Shaping a minibinder for a Zymomonas HAD-superfamily hydrolase

How does a small protein grip a surface where oily and charged groups lie side by side? The target, a putative hydrolase of the HAD superfamily from Zymomonas, presents a largely helical site that mixes tyrosines, valine and leucines with lysines, arginine, glutamates and asparagines. Covering nonpolar surface is usually favorable, but taking water away from a polar group is costly unless a new partner replaces it.

The target sequence is: MNSSLQHIENWIFDLDNTLYPPDADLFTHIDKRMAYYISVKLNLPLEKSQKLQQDYYLKYGASLVGLYRYHNIDPYEYLAYVHNIEMNSLSPDLELRKSIENLPGRKWIFTNGDQPYAEQVLERRGLSGVFEGVFDIHSSQYRPKPDPSCYQLMLEKFQAEPEQSLFVDDMACNLLPAKDQGMTTVWVNHGLKGQDGHITEGHEKIDYEIYDVGSWLKEITA

The starting binder, 64 residues long, is: MDELNLKFIKELLENFEKNKGEITVEKDEEDGYYYLKDKDGNELDRVKIEDLTEEEREKLDKLR

In silico complex, binder last:
Amino acid sequence: MNSSLQHIENWIFDLDNTLYPPDADLFTHIDKRMAYYISVKLNLPLEKSQKLQQDYYLKYGASLVGLYRYHNIDPYEYLAYVHNIEMNSLSPDLELRKSIENLPGRKWIFTNGDQPYAEQVLERRGLSGVFEGVFDIHSSQYRPKPDPSCYQLMLEKFQAEPEQSLFVDDMACNLLPAKDQGMTTVWVNHGLKGQDGHITEGHEKIDYEIYDVGSWLKEITA
Amino acid sequence: MDELNLKFIKELLENFEKNKGEITVEKDEEDGYYYLKDKDGNELDRVKIEDLTEEEREKLDKLR
Repeated sequence: MNSSLQHIENWIFDLDNTLYPPDADLFTHIDKRMAYYISVKLNLPLEKSQKLQQDYYLKYGASLVGLYRYHNIDPYEYLAYVHNIEMNSLSPDLELRKSIENLPGRKWIFTNGDQPYAEQVLERRGLSGVFEGVFDIHSSQYRPKPDPSCYQLMLEKFQAEPEQSLFVDDMACNLLPAKDQGMTTVWVNHGLKGQDGHITEGHEKIDYEIYDVGSWLKEITA
Repeated sequence: MDELNLKFIKELLENFEKNKGEITVEKDEEDGYYYLKDKDGNELDRVKIEDLTEEEREKLDKLR
């Protein structure tokens, strides 16, 4: 183990675009189902529904937050519907699986999605049984990443000491509150526009910038 | 699963005028589905033809 990381006992991973690459492109279809759901439930034109979904995503980190707060949308119905997609673009990654299994300590998922969706993605990626648990948008009480409040709830749920915990996420804005809790932060930089979540400060709160999770984990455990 | 898709297609059929020109309907007899797509051709939803009543099929066919 890299000498700077020997104290890590909890390895916490974002799901989307972190445990699979962004070219899998699950969100093109999910976003369309979100706009369609909103159009039907709120009786809005599809174009306006698409804009509303995007505006809530940018404001809150997930469109569900605005829909729940202001439109009385049932979170369970919404998530079950919008995640009902084909995931044929995902394939197993046995090297990634081995790299995560070789990490000393406990492994966890911290996602703005829900647990049923996370379990489907993990199954498609050959990662079933690797993680001890999931902190999802329901666990966040609908104040998901990057809202500071969910990080303490997540650490409590996992019974994880922040100073012994490492968090991997592709959205730089999600890493800043983790660092404020005392966690080690790892940014998976895919080179995509807006991937930083439009942060203007706090870049010093990112401890590691990496380009591939599996390769990095293999490197640090060598 | 398909129950949620079916529910929303029925709700759409009640309110289609608000989405006229934004949603198109395609029927694929070979795989047995109706597909709802946006104006750019992206799939929004699908439902098995066999899960619909004759009246519902007629409504979707009029939107094709």

Every structure and outcome here comes from computational prediction, and none from a binding experiment. Each design makes one swap in the incumbent, the best binder so far. Residues belong to the binder unless marked as the target's.

1. What does N5H, which puts a ring into the first helix, do to the complex? Result: The design ranks worse, and N5 stays. Asparagine hydrogen bonds to target R33, whereas histidine lies against target Y81 and bonds to target N84. Contacts shift around M1 and L4, and target R33 also loses its salt bridge to D45 and its bond to the L44 backbone. Those losses around the arginine probably outweigh the gains.

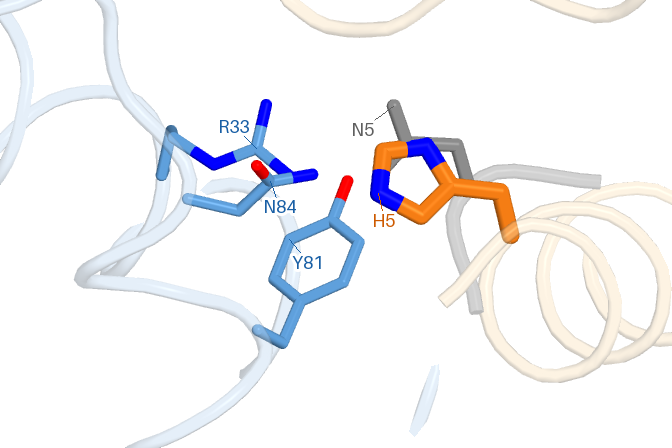
N5H beside target R33, Y81 and N84, with the old side chain in gray, the new one in orange and target residues in blue. Here and below, any dashes link polar atoms that lie close in one sampled model; a bond that most other predictions lack is treated as absent in the text.

2. Does moving a side chain's branch point matter, as L4I does in the first helix? Result: The ranking is about the same, so the incumbent stands. Leucine touches target A80 and Y81, while isoleucine keeps only the tyrosine. Some hydrogen bonds from N19 and E22 disappear and the M1 backbone gains one to target N84, with little net effect.

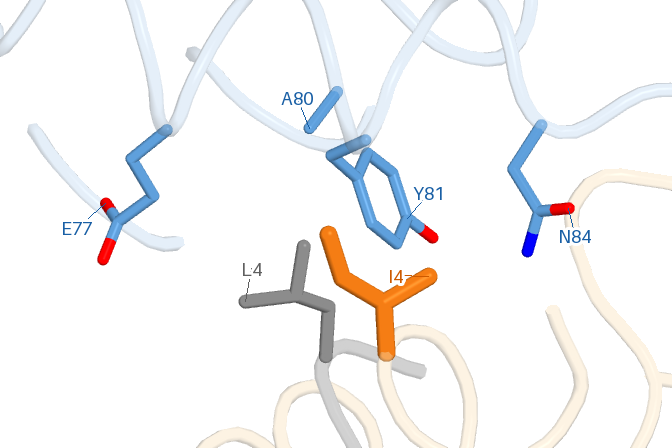
L4I with target E77, A80, Y81 and N84.

3. How does N5T, a shorter polar residue in the first helix, compare? Result: Predicted stability is essentially unchanged, and the swap is not kept. Threonine gives up the hydrogen bond to target R33 and only grazes that residue and target Y81 and N84. This bond alone therefore seems dispensable, which suggests that histidine suffers from its wider disturbance.

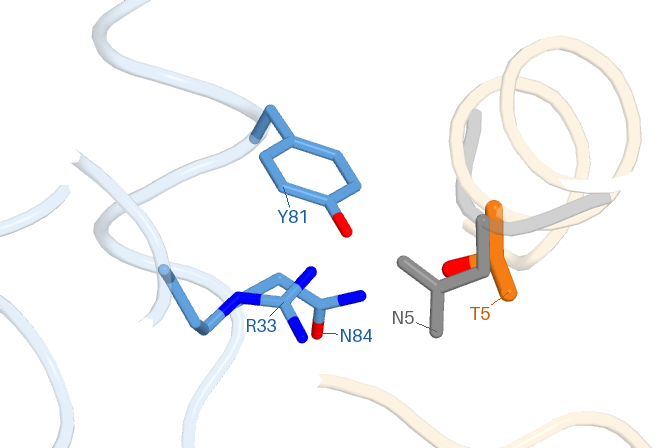
N5T with target R33, Y81 and N84.

4. What follows when K18L removes a charge from the loop after the first helix? Result: The design ranks about level with the incumbent, which stays. Lysine both touches and hydrogen bonds to target N43. Leucine keeps the contact without the bond and finds no new partner.

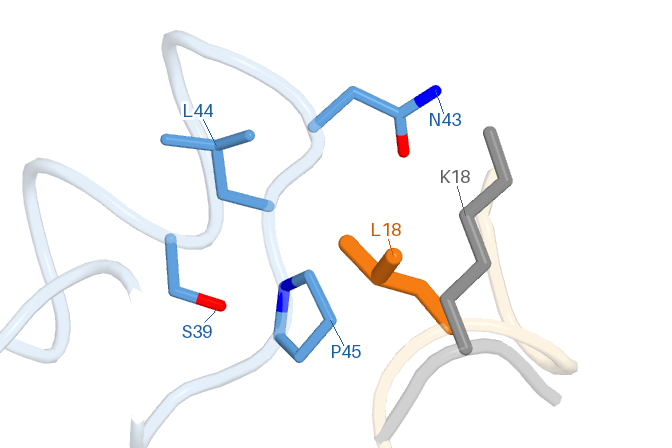
K18L with target S39, N43, L44 and P45.

5. What if N42D adds a negative charge to the loop before the third strand? Result: There is no clear change, and N42 remains. Both side chains rest against target K32, and aspartate adds a salt bridge to it. Such a pair may gain little, because water already solvates both charges well.

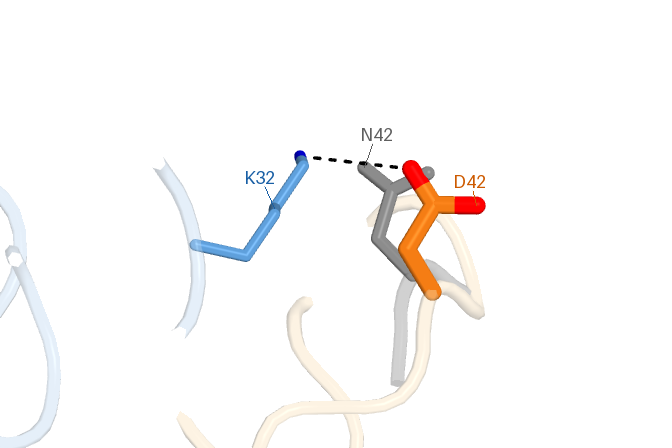
N42D with target K32.

6. How does the second strand respond to the larger side chain of L36W? Result: The swap is predicted to destabilize the complex and is dropped. Binder L36 sits against target Y36. The tryptophan design has no reliable modelled placement, so crowding by the big ring is only a possible explanation.

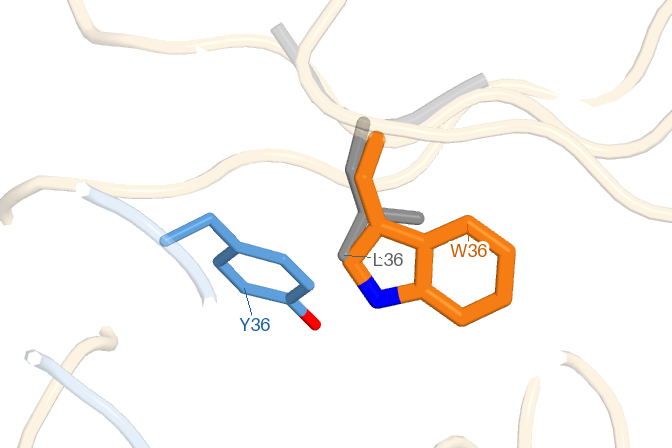
Binder swap L36W with target Y36.

7. What comes of trading an acid for a hydrocarbon with D45I, in the third strand? Result: The design ranks far worse, so D45 stays. Aspartate forms a salt bridge with target R33, contacts target Y36 and Y81, and hydrogen bonds to the latter. An isoleucine side chain can supply neither polar interaction, a likely cause, although its complex is too uncertain to inspect.

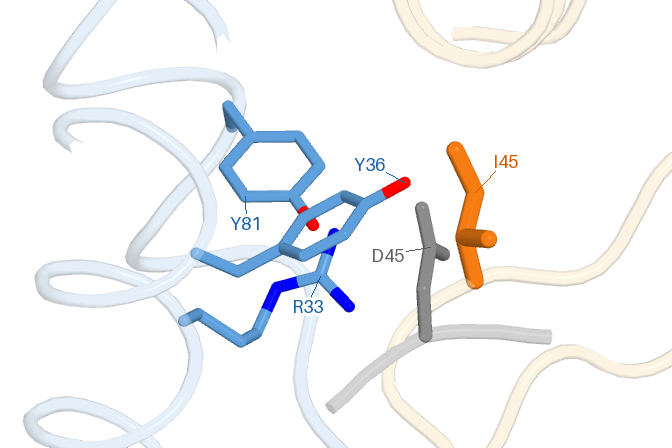
D45I with target R33, Y36 and Y81.

8. Next door, what is the effect of L44N, which brings a polar group of similar size? Result: Strong destabilization is predicted, and the incumbent holds. Leucine lies against target K32 and Y36 while its backbone bonds to target R33. No dependable arrangement emerges for asparagine, but an amide is plausibly a poor match for an aromatic ring and a lysine's hydrocarbon stem.

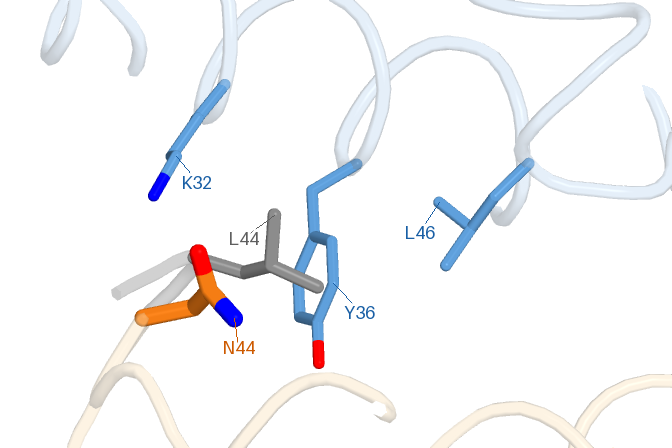
Binder swap L44N with target K32, Y36 and L46.

9. What happens when L12F places an aromatic ring in the first helix? Result: This design ranks far better and becomes the incumbent. Leucine reaches only target Y36, whereas phenylalanine spans target Y36 and V40. The broader side chain probably covers this nonpolar patch more completely, without bringing any polar atoms that need partners.

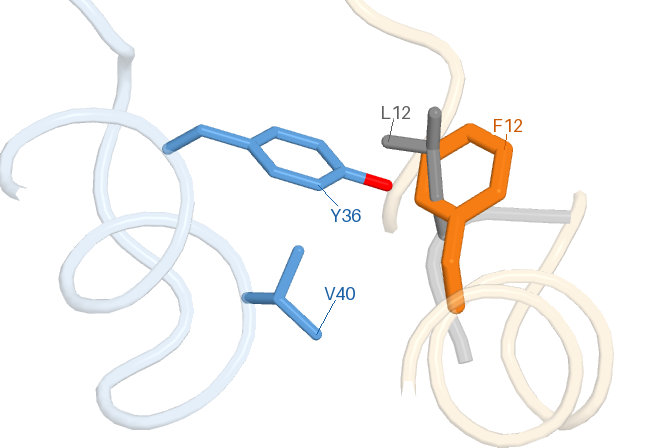
L12F with target Y36 and V40.

10. With F12 in place, how does the same ring fare in the third strand, as D45F? Result: It is predicted to destabilize the complex greatly and is discarded. Phenylalanine cannot reproduce aspartate's salt bridge to target R33 or its hydrogen bond to target Y81. That may be the cause, though the model offers no trustworthy new contacts.

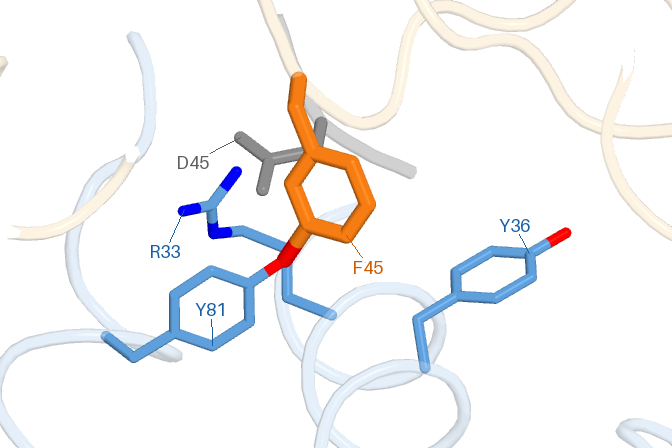
D45F with target R33, Y36 and Y81.

11. Does K18T, a small branched residue with a hydroxyl, make a difference in its loop? Result: The ranking hardly moves, and K18 is retained. In this incumbent, lysine simply touches target N43. Threonine hydrogen bonds to it and also reaches target L44 and P45, while N15 and N19 gain contacts nearby. These added contacts do not explain the flat outcome.

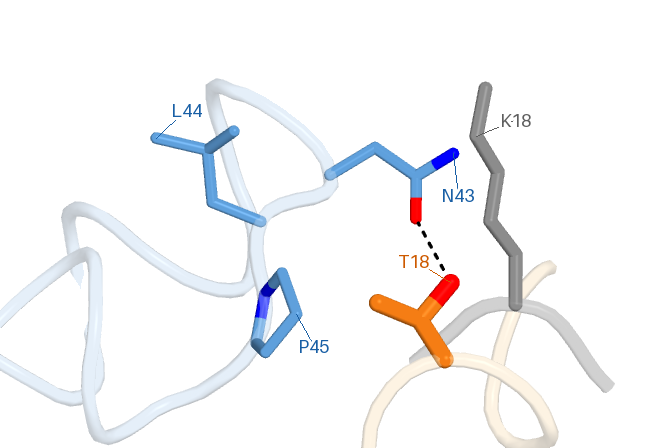
K18T with target N43, L44 and P45, the old binder superimposed on the new pose.

12. What does exchanging a ring for a branched chain do, with F8I in the first helix? Result: The swap is predicted to stabilize the complex and is carried forward with F12. Isoleucine keeps phenylalanine's contacts with target Y36, Y37, V40 and Y81 but leaves target K41, and L4 now meets target E77. Perhaps the smaller residue fits more easily one helical turn from F12, although it is not tested without that neighbor.

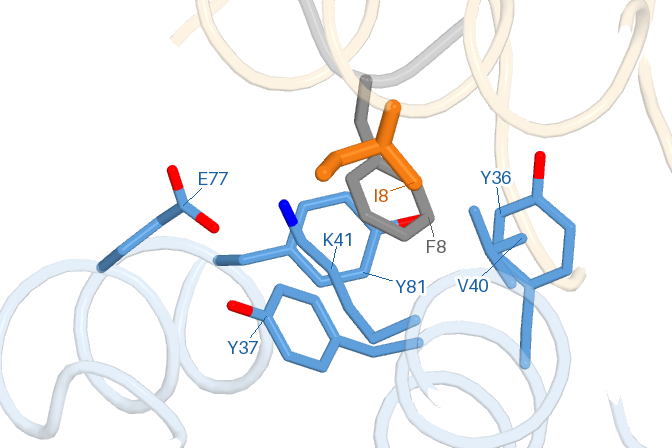
F8I with target Y36, Y37, V40, K41, E77 and Y81.

13. Back in the loop, where does K18I rank? Result: It ranks better, joining I8 and F12 in the incumbent. Lysine, which here hydrogen bonds to target N43, gives way to a side chain lying along target N43, L44 and P45. Elsewhere N15 gains a bond to target N43, M1 and N5 add contacts, and R46 loses its salt bridge to target E86. Isoleucine may suit the spot by combining threonine's early branching with leucine's nonpolar character, but those swaps are made in different incumbents, so the comparison is loose.

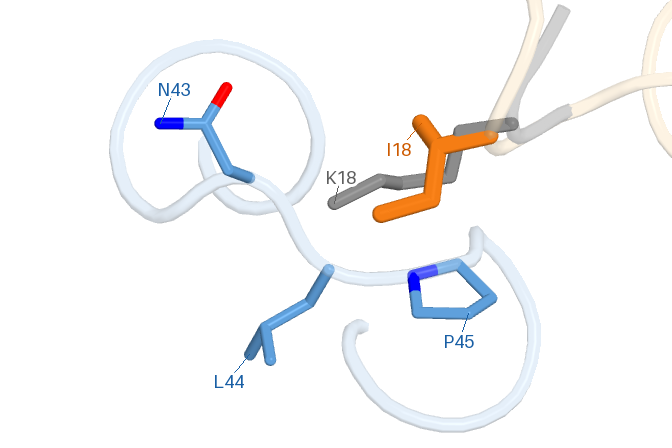
K18I with target N43, L44 and P45.

14. How does the third-strand swap D45F behave now that I8 and I18 are present? Result: Again it ranks far worse and is rejected. This time the ring has a modelled position against target Y36 and Y81, but the salt bridge to target R33 and the side-chain bond to target Y81 are gone. N5 and N15 also lose hydrogen bonds. A new bond from the L44 backbone to target Y81 apparently cannot compensate.

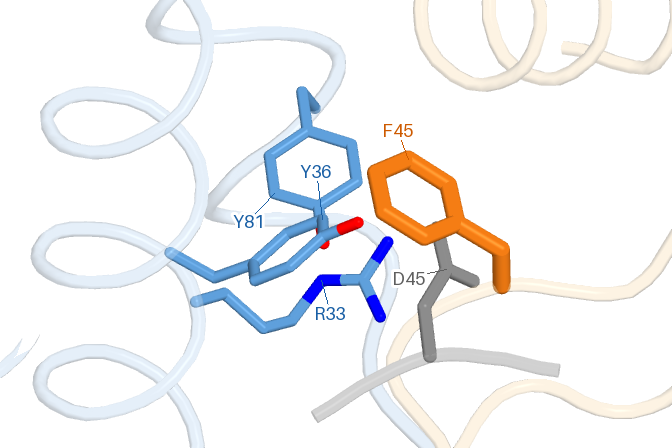
D45F shown among target R33, Y36 and Y81.

15. What about D45P, a compact, rigid residue at the same strand position? Result: A large destabilization is predicted, leaving D45 in place. Proline lacks the carboxylate that engages target R33 and Y81, and its missing backbone NH may also disturb the strand. Both are inferences, since the binder cannot be placed with confidence.

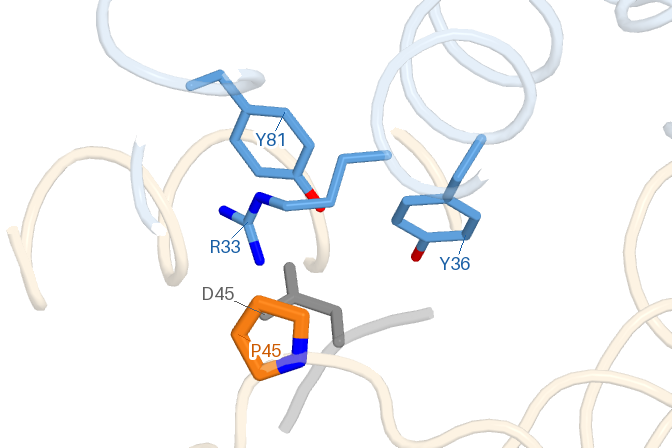
D45P with target R33, Y36 and Y81.

16. Does neutralizing the binder's C-terminal side chain with R64Q matter? Result: The design ranks about the same and is not adopted. Neither arginine nor glutamine makes lasting contact with the target, which fits the lack of effect.

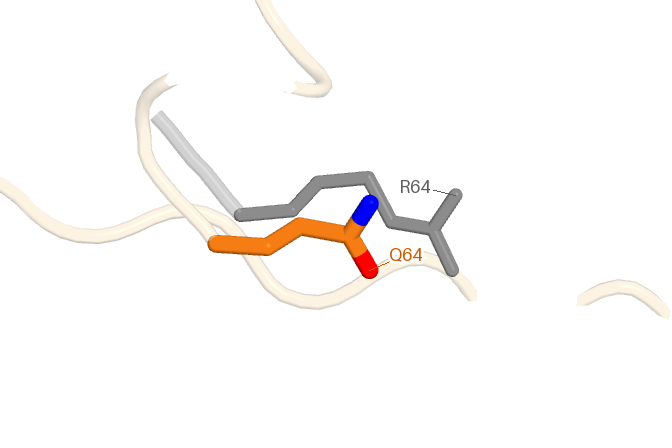
R64Q, with no target residue near enough to draw.

17. What does trimming a third-strand side chain with L44A bring? Result: The design ranks worse, so leucine stays. Alanine still touches target Y36 but loses the contact with target K32 and the backbone bond to target R33, and N5 loses its bond to target N84. Together with L44N, this suggests that the position needs both reach and nonpolar character.

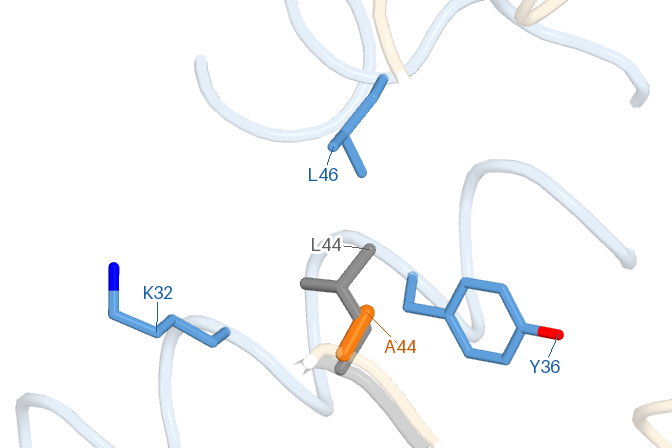
Binder swap L44A with target K32, Y36 and L46.

18. How does R57K, one positive residue for another in the second helix, compare? Result: Predicted stability stays about level, and the incumbent is kept. Neither residue engages the target consistently, and the loss of N5's contact with target Y81 has no evident cost.

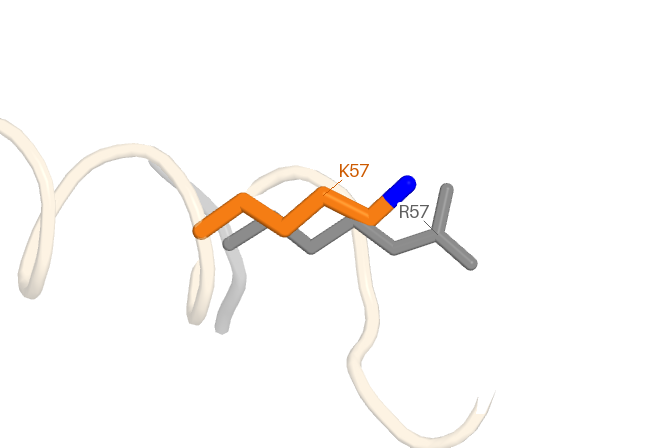
R57K, with no target residue close enough to show.

The best design overall carries F8I, L12F and K18I. It ranks far better than the start, and its interface is predicted with confidence.

Its sequence is: MDELNLKIIKEFLENFEINKGEITVEKDEEDGYYYLKDKDGNELDRVKIEDLTEEEREKLDKLR

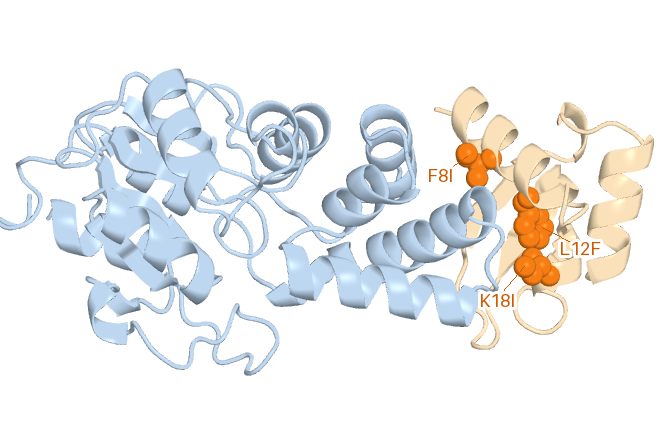
The whole final complex, with the target in pale blue, the binder in pale orange and the side chains from F8I, L12F and K18I as orange spheres.

What, then, does this target want? The predictions favor nonpolar cover for the patch around target Y36 and V40, with an aromatic ring at binder position 12, the source of the largest gain, and a smaller branched hydrocarbon beside it at position 8. At position 18 they favor isoleucine along target N43, L44 and P45, where leucine and threonine show no advantage over lysine.

In the third strand, they favor a full-sized leucine at position 44, against target K32 and Y36, and aspartate at position 45, paired with target R33 and Y81. They argue against a nonpolar residue at 45, a small or polar one at 44, tryptophan at 36 and histidine at 5. An extra salt bridge at 42, or the swaps away from the interface at 57 and 64, offer little. The favored binder fits hydrocarbon closely to the target's nonpolar patches while keeping a charged partner for its arginine.